The target is a bacterial transcriptional regulator of the PadR family.

Target sequence: MDARVLCLGVLTLGDASGYEIRKQFEEGPFAYFHEVSLGSIYPALAKLTGEGLVTFTEHAQDGKPDKKVYTLTEDGRAHFVKALDKDPASDKFRSEALYQMFFADFLSEERRLQVYNSYLGLHRAYVAEMEAETCGANLDGAPPGRRFVHGLGLVIYKAVIDYMENNRDLISIPAETER

Starting minibinder sequence: GDDDDDDDDDDSEYGREKRRGRRIYRIALLLLIEAIRAGDPSNADKIASLKSLLQSLERRFGFPPYEYYLERALQ

All structures and binding outcomes described here were predicted by computation, and none was measured in an assay.

## Variant 1: R23E, I24V, K46M

In the starting design, the first baseline, binder Arg23 formed a salt bridge with target Glu129, hydrogen-bonded to the backbone of Glu26 and lay against Glu27. Binder Ile24 rested on target Leu122 and Tyr126, and binder Lys46 on target Arg124.

Per the model, substituting all three probably lowered affinity severely, and the variant could not be placed reliably on the target. A glutamate among target glutamates is an obvious suspect, but its effect was not isolated.

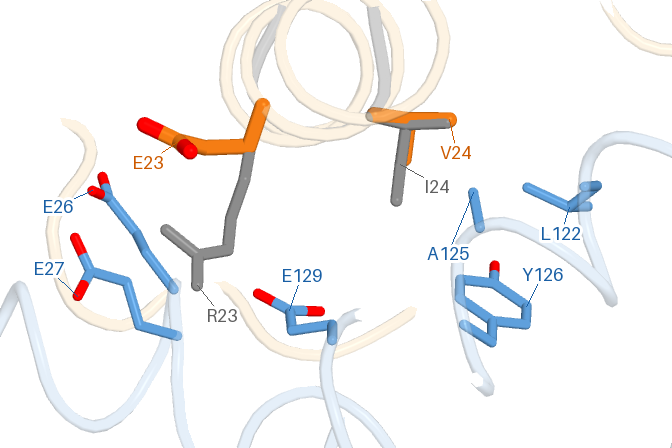
I24V and R23E, laid onto the earlier pose near target Glu26, Glu27, Tyr126 and Glu129, with old side chains gray, new ones orange and target residues blue. In every panel, a dashed line is a polar contact in that particular model; the description keeps to bonds found in a majority of the models.

## Variant 2: K46D

Here only Lys46 changed, the residue in the binder's second helix that lay against target Arg124.

Predicted affinity fell steeply relative to the baseline, with no dependable binding mode. Charge pairing with Arg124 would have suggested the opposite. Perhaps the long lysine chain supplied packing that aspartate could not, or the binder tolerated the charge reversal poorly.

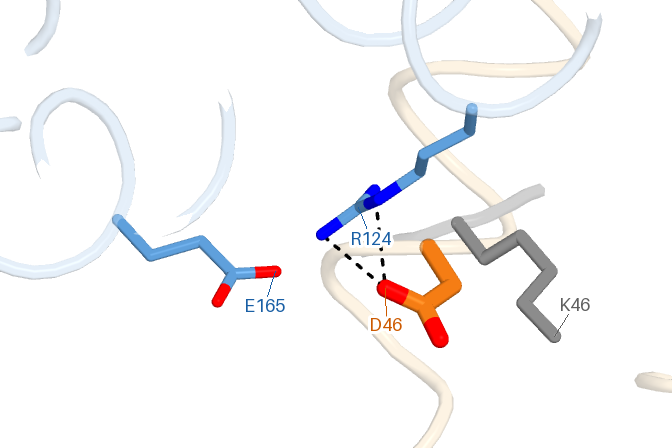
K46D with target Arg124 and Glu165.

## Variant 3: D11P, R16N, I27L

Binder Asp11, in the N-terminal loop, touched target Gly39 and hydrogen-bonded to its backbone. In the first helix, binder Arg16 contacted target Ser37, and binder Ile27 sat on target Ala125 and Glu129.

Set against the baseline, this variant came out behind in predicted affinity. Its placement was too uncertain to read contacts from, and the loss could not be assigned to any one substitution.

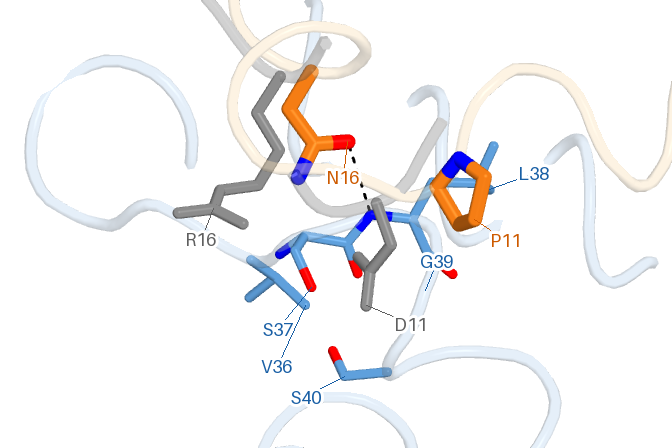
D11P and R16N near target Ser37, Leu38 and Gly39.

## Variant 4: R16H, R59A

Binder Arg16 lay against target Ser37, while binder Arg59, in the second helix, sat close to the like charge of target Arg111.

The model suggested that the pair left affinity about unchanged. The binder shifted on the target, with His16 hydrogen-bonding to target Glu26 and touching Leu38, while Ala59 made no lasting contact. Either neither arginine mattered much or the effects cancelled, and neither substitution was kept.

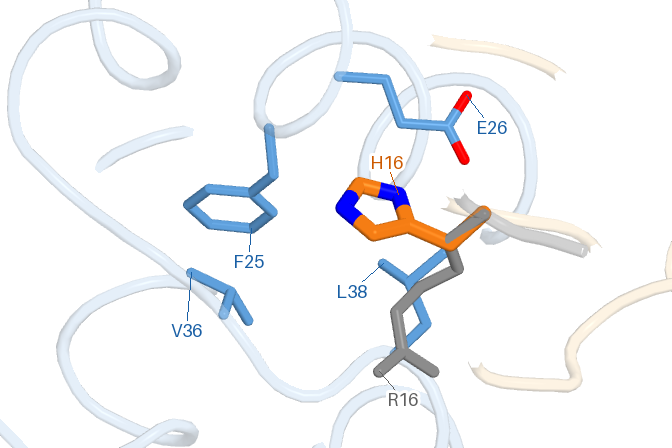
R16H near target Glu26 and Leu38, with the old binder laid onto the new pose.

## Variant 5: L53A

Leu53, in the binder's second helix, packed against target Gly121 and Leu122.

With alanine there, predicted affinity rose, and this variant became the baseline. Ala53 kept those contacts and added target Ser118. Binder Leu57 now reached target Leu122 and binder Arg16 touched target Glu26, while binder Ser52 traded some hydrogen bonding to target Ser118 for packing. Glycine leaves a flat patch on a helix, and a small residue opposite it probably let the two helices settle together more snugly.

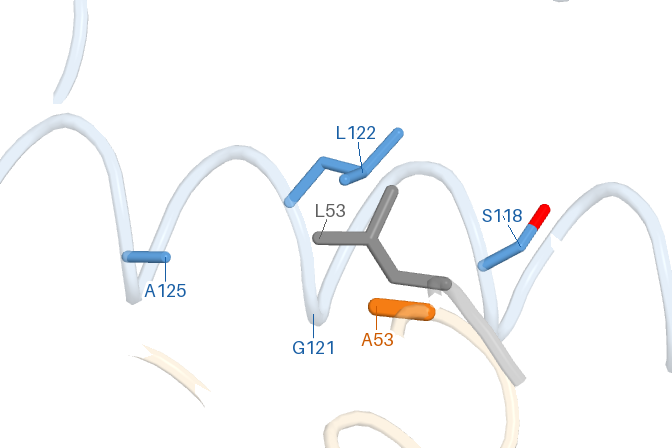
L53A facing target Ser118, Gly121 and Leu122.

## Variant 6: I24V, S49N, L50T

Binder Ile24 rested on target Tyr126. Binder Ser49 fitted against target Asn117 and Leu120 and hydrogen-bonded to Arg124, while binder Leu50 only grazed target Gly121 and Arg124.

This variant came out far behind the baseline in predicted affinity, and no trustworthy pose emerged. Asparagine may have been too large for the serine's place, though trimming either hydrophobic residue could also have contributed.

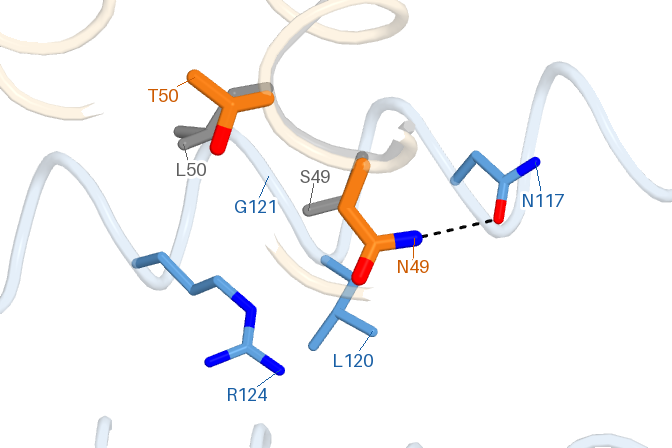
S49N and L50T near target Asn117, Leu120, Gly121 and Arg124.

## Variant 7: I24L

This substitution exchanged binder Ile24, which lay on target Tyr126, for its isomer.

Per the model, it probably lowered affinity. Leu24 still touched target Tyr126 and also reached Ala125, so lost contacts did not explain the drop. Because the two residues differ only in branching, the site seemed to be sensitive to shape.

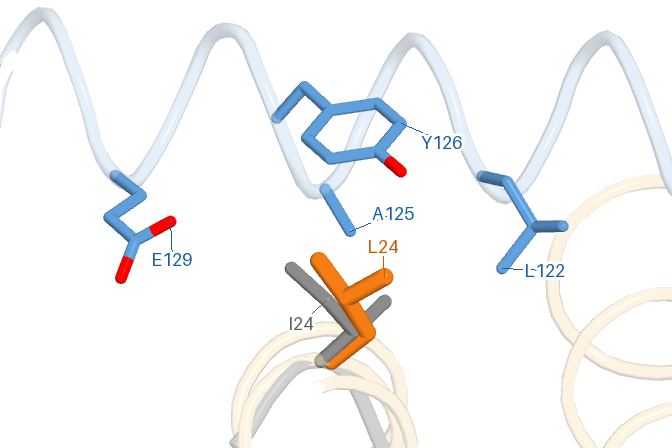
I24L beside target Ala125 and Tyr126.

## Variant 8: S52A, E67A

Binder Ser52 hydrogen-bonded to the backbone of target Gln114 and Ser118 and lay against Asn117 and Ser118. Glu67, in the binder's third helix, had no persistent target contact.

Predicted affinity rose, and both substitutions entered the baseline. Ala52 kept the packing without the hydrogen bonds, and Ala67 stayed clear of the target. Binder Leu50 gained contact with target Arg124, while binder Arg16 left target Glu26. The serine hydroxyl was apparently dispensable, and alanine's preference for helices may have helped at either position, but the two were not tested separately.

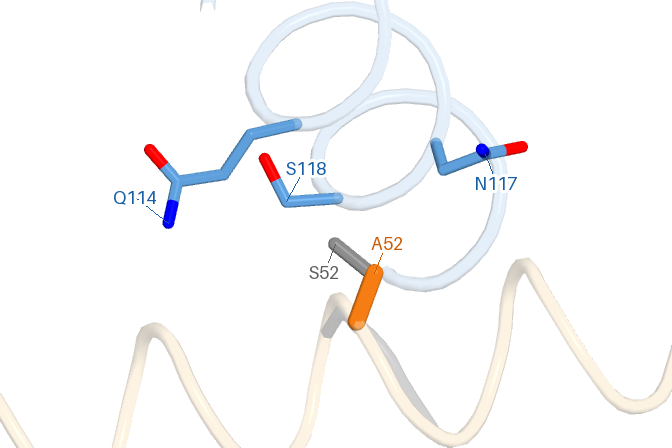
S52A against target Gln114, Asn117 and Ser118.

## Variant 9: R16Y, I24F

By now binder Arg16 formed a salt bridge with target Glu35 and touched Leu38, and binder Ile24 still sat on target Tyr126.

The doubly aromatic variant came out far behind in predicted affinity. Tyr16 lost the salt bridge, but hydrogen-bonded to the backbone of target Phe25 and contacted Glu26 and Leu38. Phe24 stayed on target Tyr126. A poorly fitting ring at position 24 would agree with the leucine result, although the lost charge could also have mattered.

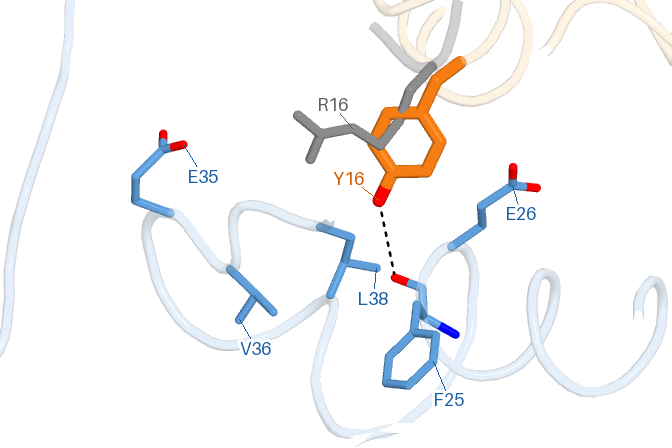
R16Y among target Phe25, Glu26, Glu35 and Leu38.

## Variant 10: S49L, L50F, R59K

Binder Ser49 lay against target Asn117 and Leu120 and hydrogen-bonded to Arg124. Binder Leu50 also touched that arginine, and binder Arg59 just brushed target Gln114.

The model indicated that these substitutions probably lowered affinity sharply. Leu49 kept the packing but lost the hydrogen bond, Phe50 contacted target Gly121 and Arg124, and Lys59 made no regular contact. Binder Lys46 came away from target Arg124, and binder Asp11 from target Leu38. The added bulk plausibly disturbed the close fit between the helices.

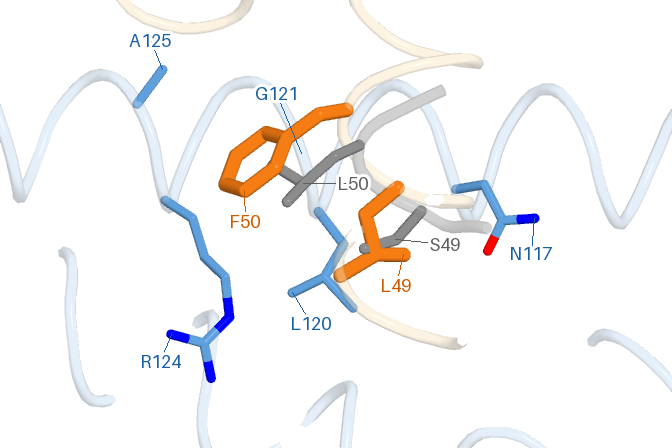
S49L and L50F facing target Asn117, Leu120, Gly121 and Arg124.

## Variant 11: D8P

Asp8, in the binder's N-terminal loop, hydrogen-bonded through its backbone to target Arg22.

Predicted affinity stayed level with proline there, and the baseline was retained. Pro8 made the same hydrogen bond, which suggested that the aspartate side chain had contributed little.

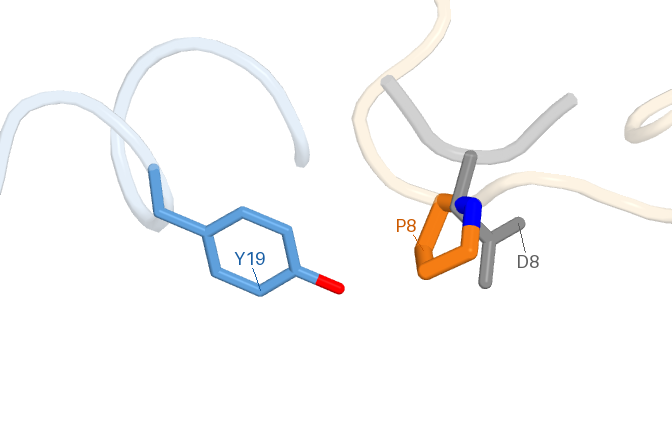
D8P near target Tyr19.

## Variant 12: R23F, S49T

Both binder residues made polar contacts: Arg23 with target Glu129 and the backbone of Glu26, alongside Glu27, and Ser49 with target Arg124, alongside Asn117 and Leu120.

Against the baseline, predicted affinity came out far behind, and the model found no convincing arrangement of the complex. Phenylalanine cannot form a salt bridge, and threonine adds a branch where space may be tight, so either could have been responsible.

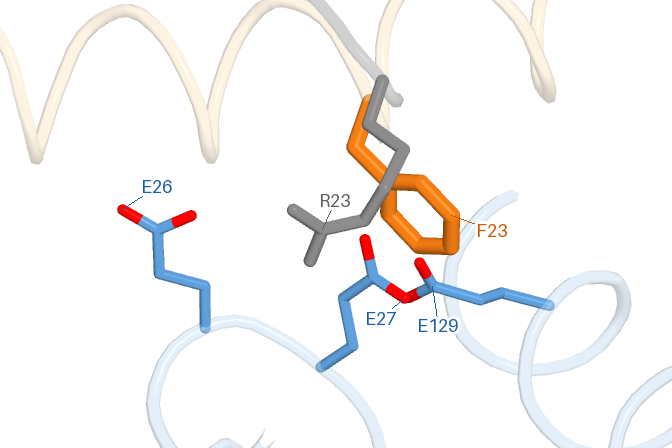
R23F, laid onto the earlier pose, near target Glu26, Glu27 and Glu129.

## Variant 13: R23K

This time lysine replaced binder Arg23, which spanned target Glu26, Glu27 and Glu129.

Per the model, affinity probably did not change appreciably, and arginine stayed in the baseline. Lys23 lost the contacts with target Glu26 and Glu27 but lay against Glu129 and preserved the salt bridge. That charge pair therefore looked like the main contribution of this position.

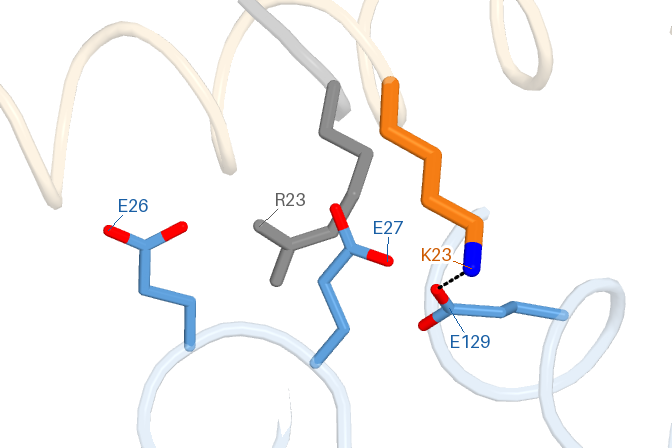
R23K with target Glu26, Glu27 and Glu129.

## Variant 14: I27T, A53L, P64K

Binder Ile27 sat on target Ala125 and Glu129, and binder Ala53 on target Ser118, Gly121 and Leu122. Pro64 lay in a binder loop with no stable target contact.

Predicted affinity fell relative to the baseline. Thr27 kept its neighbors and added a hydrogen bond to target Glu129, while Lys64 remained off the interface. Leu53 lost target Ser118, and binder Leu50 and Leu57 lost target Arg124 and Leu122, respectively. This partly undid the packing gained with L53A, making the restored leucine a likely contributor.

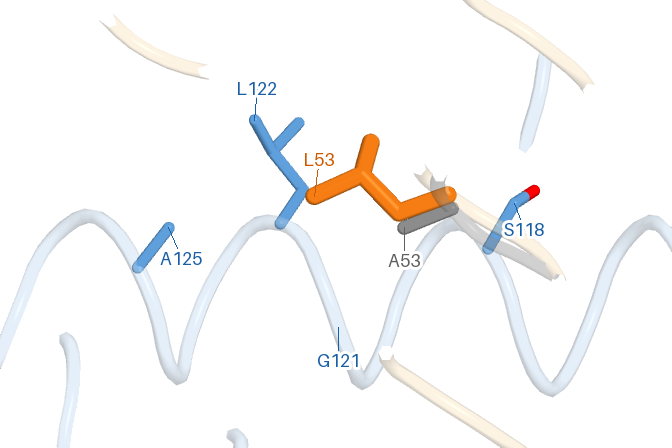
A53L opposite target Ser118, Gly121 and Leu122.

## Variant 15: R16G, R23F

Both binder arginines formed salt bridges. Arg16 paired with target Glu35 and touched Leu38, while Arg23 paired with target Glu129 and contacted Glu26 and Glu27.

The variant came out far behind in predicted affinity. Gly16 hardly reached the target, and Phe23 lay on target Glu27 and Glu129 with no charge to offer. The binder's N-terminal contacts also rearranged, with Asp11 moving from target Leu38 to Tyr42 and Glu13 engaging target Ser37. Losing both salt bridges was a plausible cause, and glycine may also have loosened the helix.

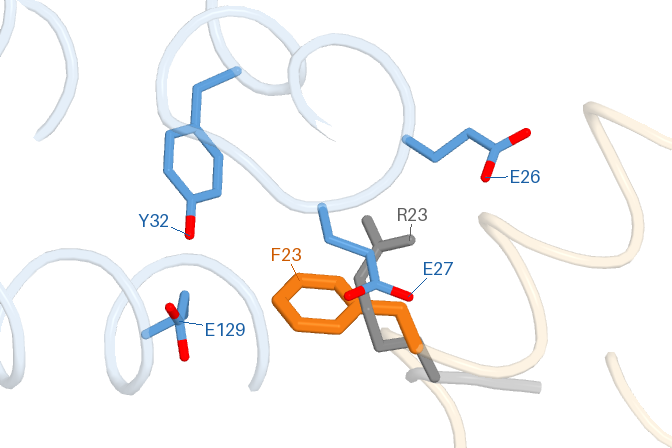
R23F against target Glu26, Glu27 and Glu129.

## Variant 16: D8E, D11L, L30R

In the binder's loop, Asp8 made its backbone hydrogen bond to target Arg22, and Asp11 formed a salt bridge with that arginine and touched Leu38. Binder Leu30, in the first helix, had no consistent target contact.

The model indicated that these substitutions probably boosted affinity, and all three were carried forward. Glu8 kept the backbone bond, formed salt bridges with target Arg22 and Lys23, and both packed against and hydrogen-bonded to Tyr19. Leu11 nestled against target Arg22, Leu38 and Gly39, whereas Arg30 only skimmed target Ala128. Binder Arg16 gained a hydrogen bond to the backbone of target Val36, though binder Arg19 came near the like charge of target Lys23.

The longer glutamate seemed to take over the charge pairing while leucine supplied nonpolar packing, but no substitution was tested alone.

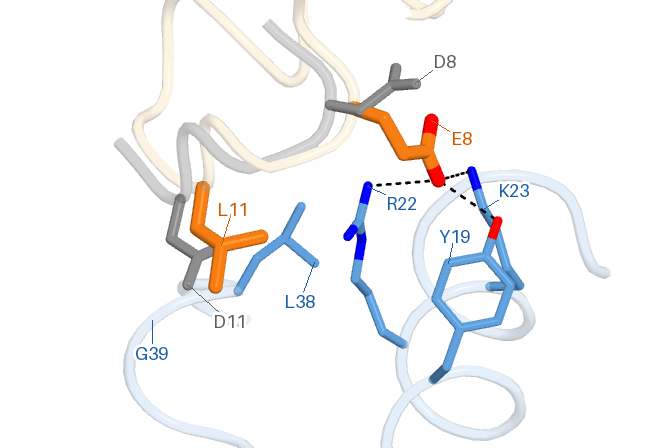
D8E and D11L among target Tyr19, Arg22, Lys23, Leu38 and Gly39.

## Variant 17: I27L

Leucine replaced binder Ile27, which rested on target Ala125 and Glu129.

Predicted affinity fell, so the isoleucine was retained. Leu27 touched target Glu129 but no longer Ala125. Isoleucine branches closer to the backbone, which probably suited it to covering that small residue.

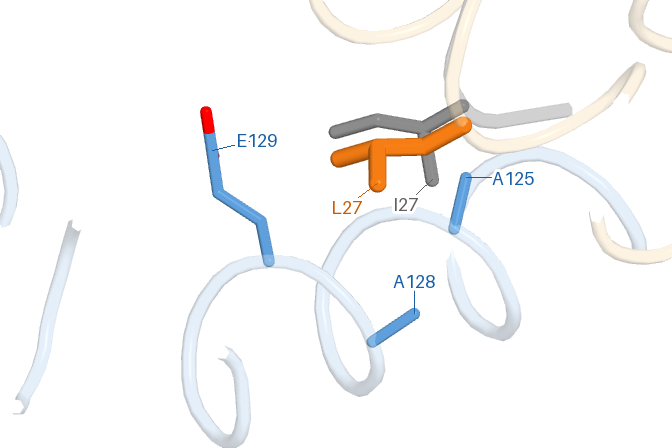
I27L near target Ala125, Ala128 and Glu129.

## The final design and what the target favors

The best design was variant 16, which carried D8E, D11L, L30R, S52A, L53A and E67A. Its interface was modelled with confidence, and its predicted affinity was far above that of the starting design.

Final sequence: GDDDDDDEDDLSEYGREKRRGRRIYRIALRLLIEAIRAGDPSNADKIASLKAALQSLERRFGFPPYAYYLERALQ

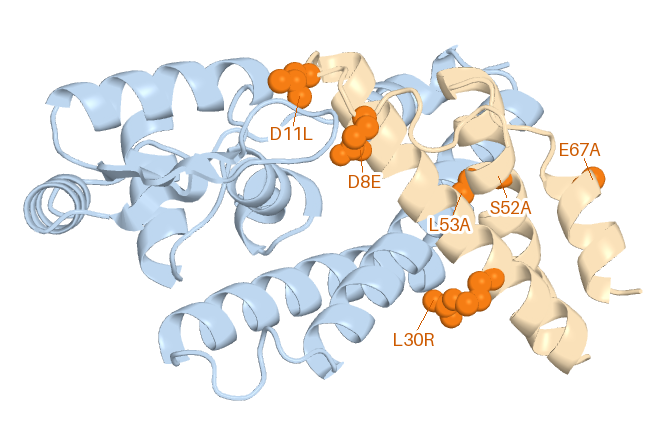
The final complex, with the target pale blue, the binder pale orange and side chains that differ from the start as orange spheres.

The predictions favored small residues where the binder's second helix met the target helix from Asn117 to Arg124. That meant alanine at binder position 53 above all, alanine at 52, and serine at 49 to hydrogen-bond with target Arg124. Binder Lys46, Leu50 and Leu57 packed around them. Aspartate at 46 was strongly disfavored, and every variant that enlarged 49 or 53 lost predicted affinity, though always alongside other substitutions.

On the binder's first helix, the predictions favored isoleucine at 24, against target Tyr126, and at 27, against target Ala125 and Glu129. Even leucine did worse at each. Binder position 23 appeared to need a positive charge for target Glu129, with arginine or lysine serving and glutamate or phenylalanine best avoided. Arginine at binder position 16 was never bettered, although its partners shifted from design to design.

In the binder's loop, the predictions favored, as part of one combined change, glutamate at 8 to reach target Tyr19, Arg22 and Lys23, and leucine at 11 to cover target Leu38 and Gly39.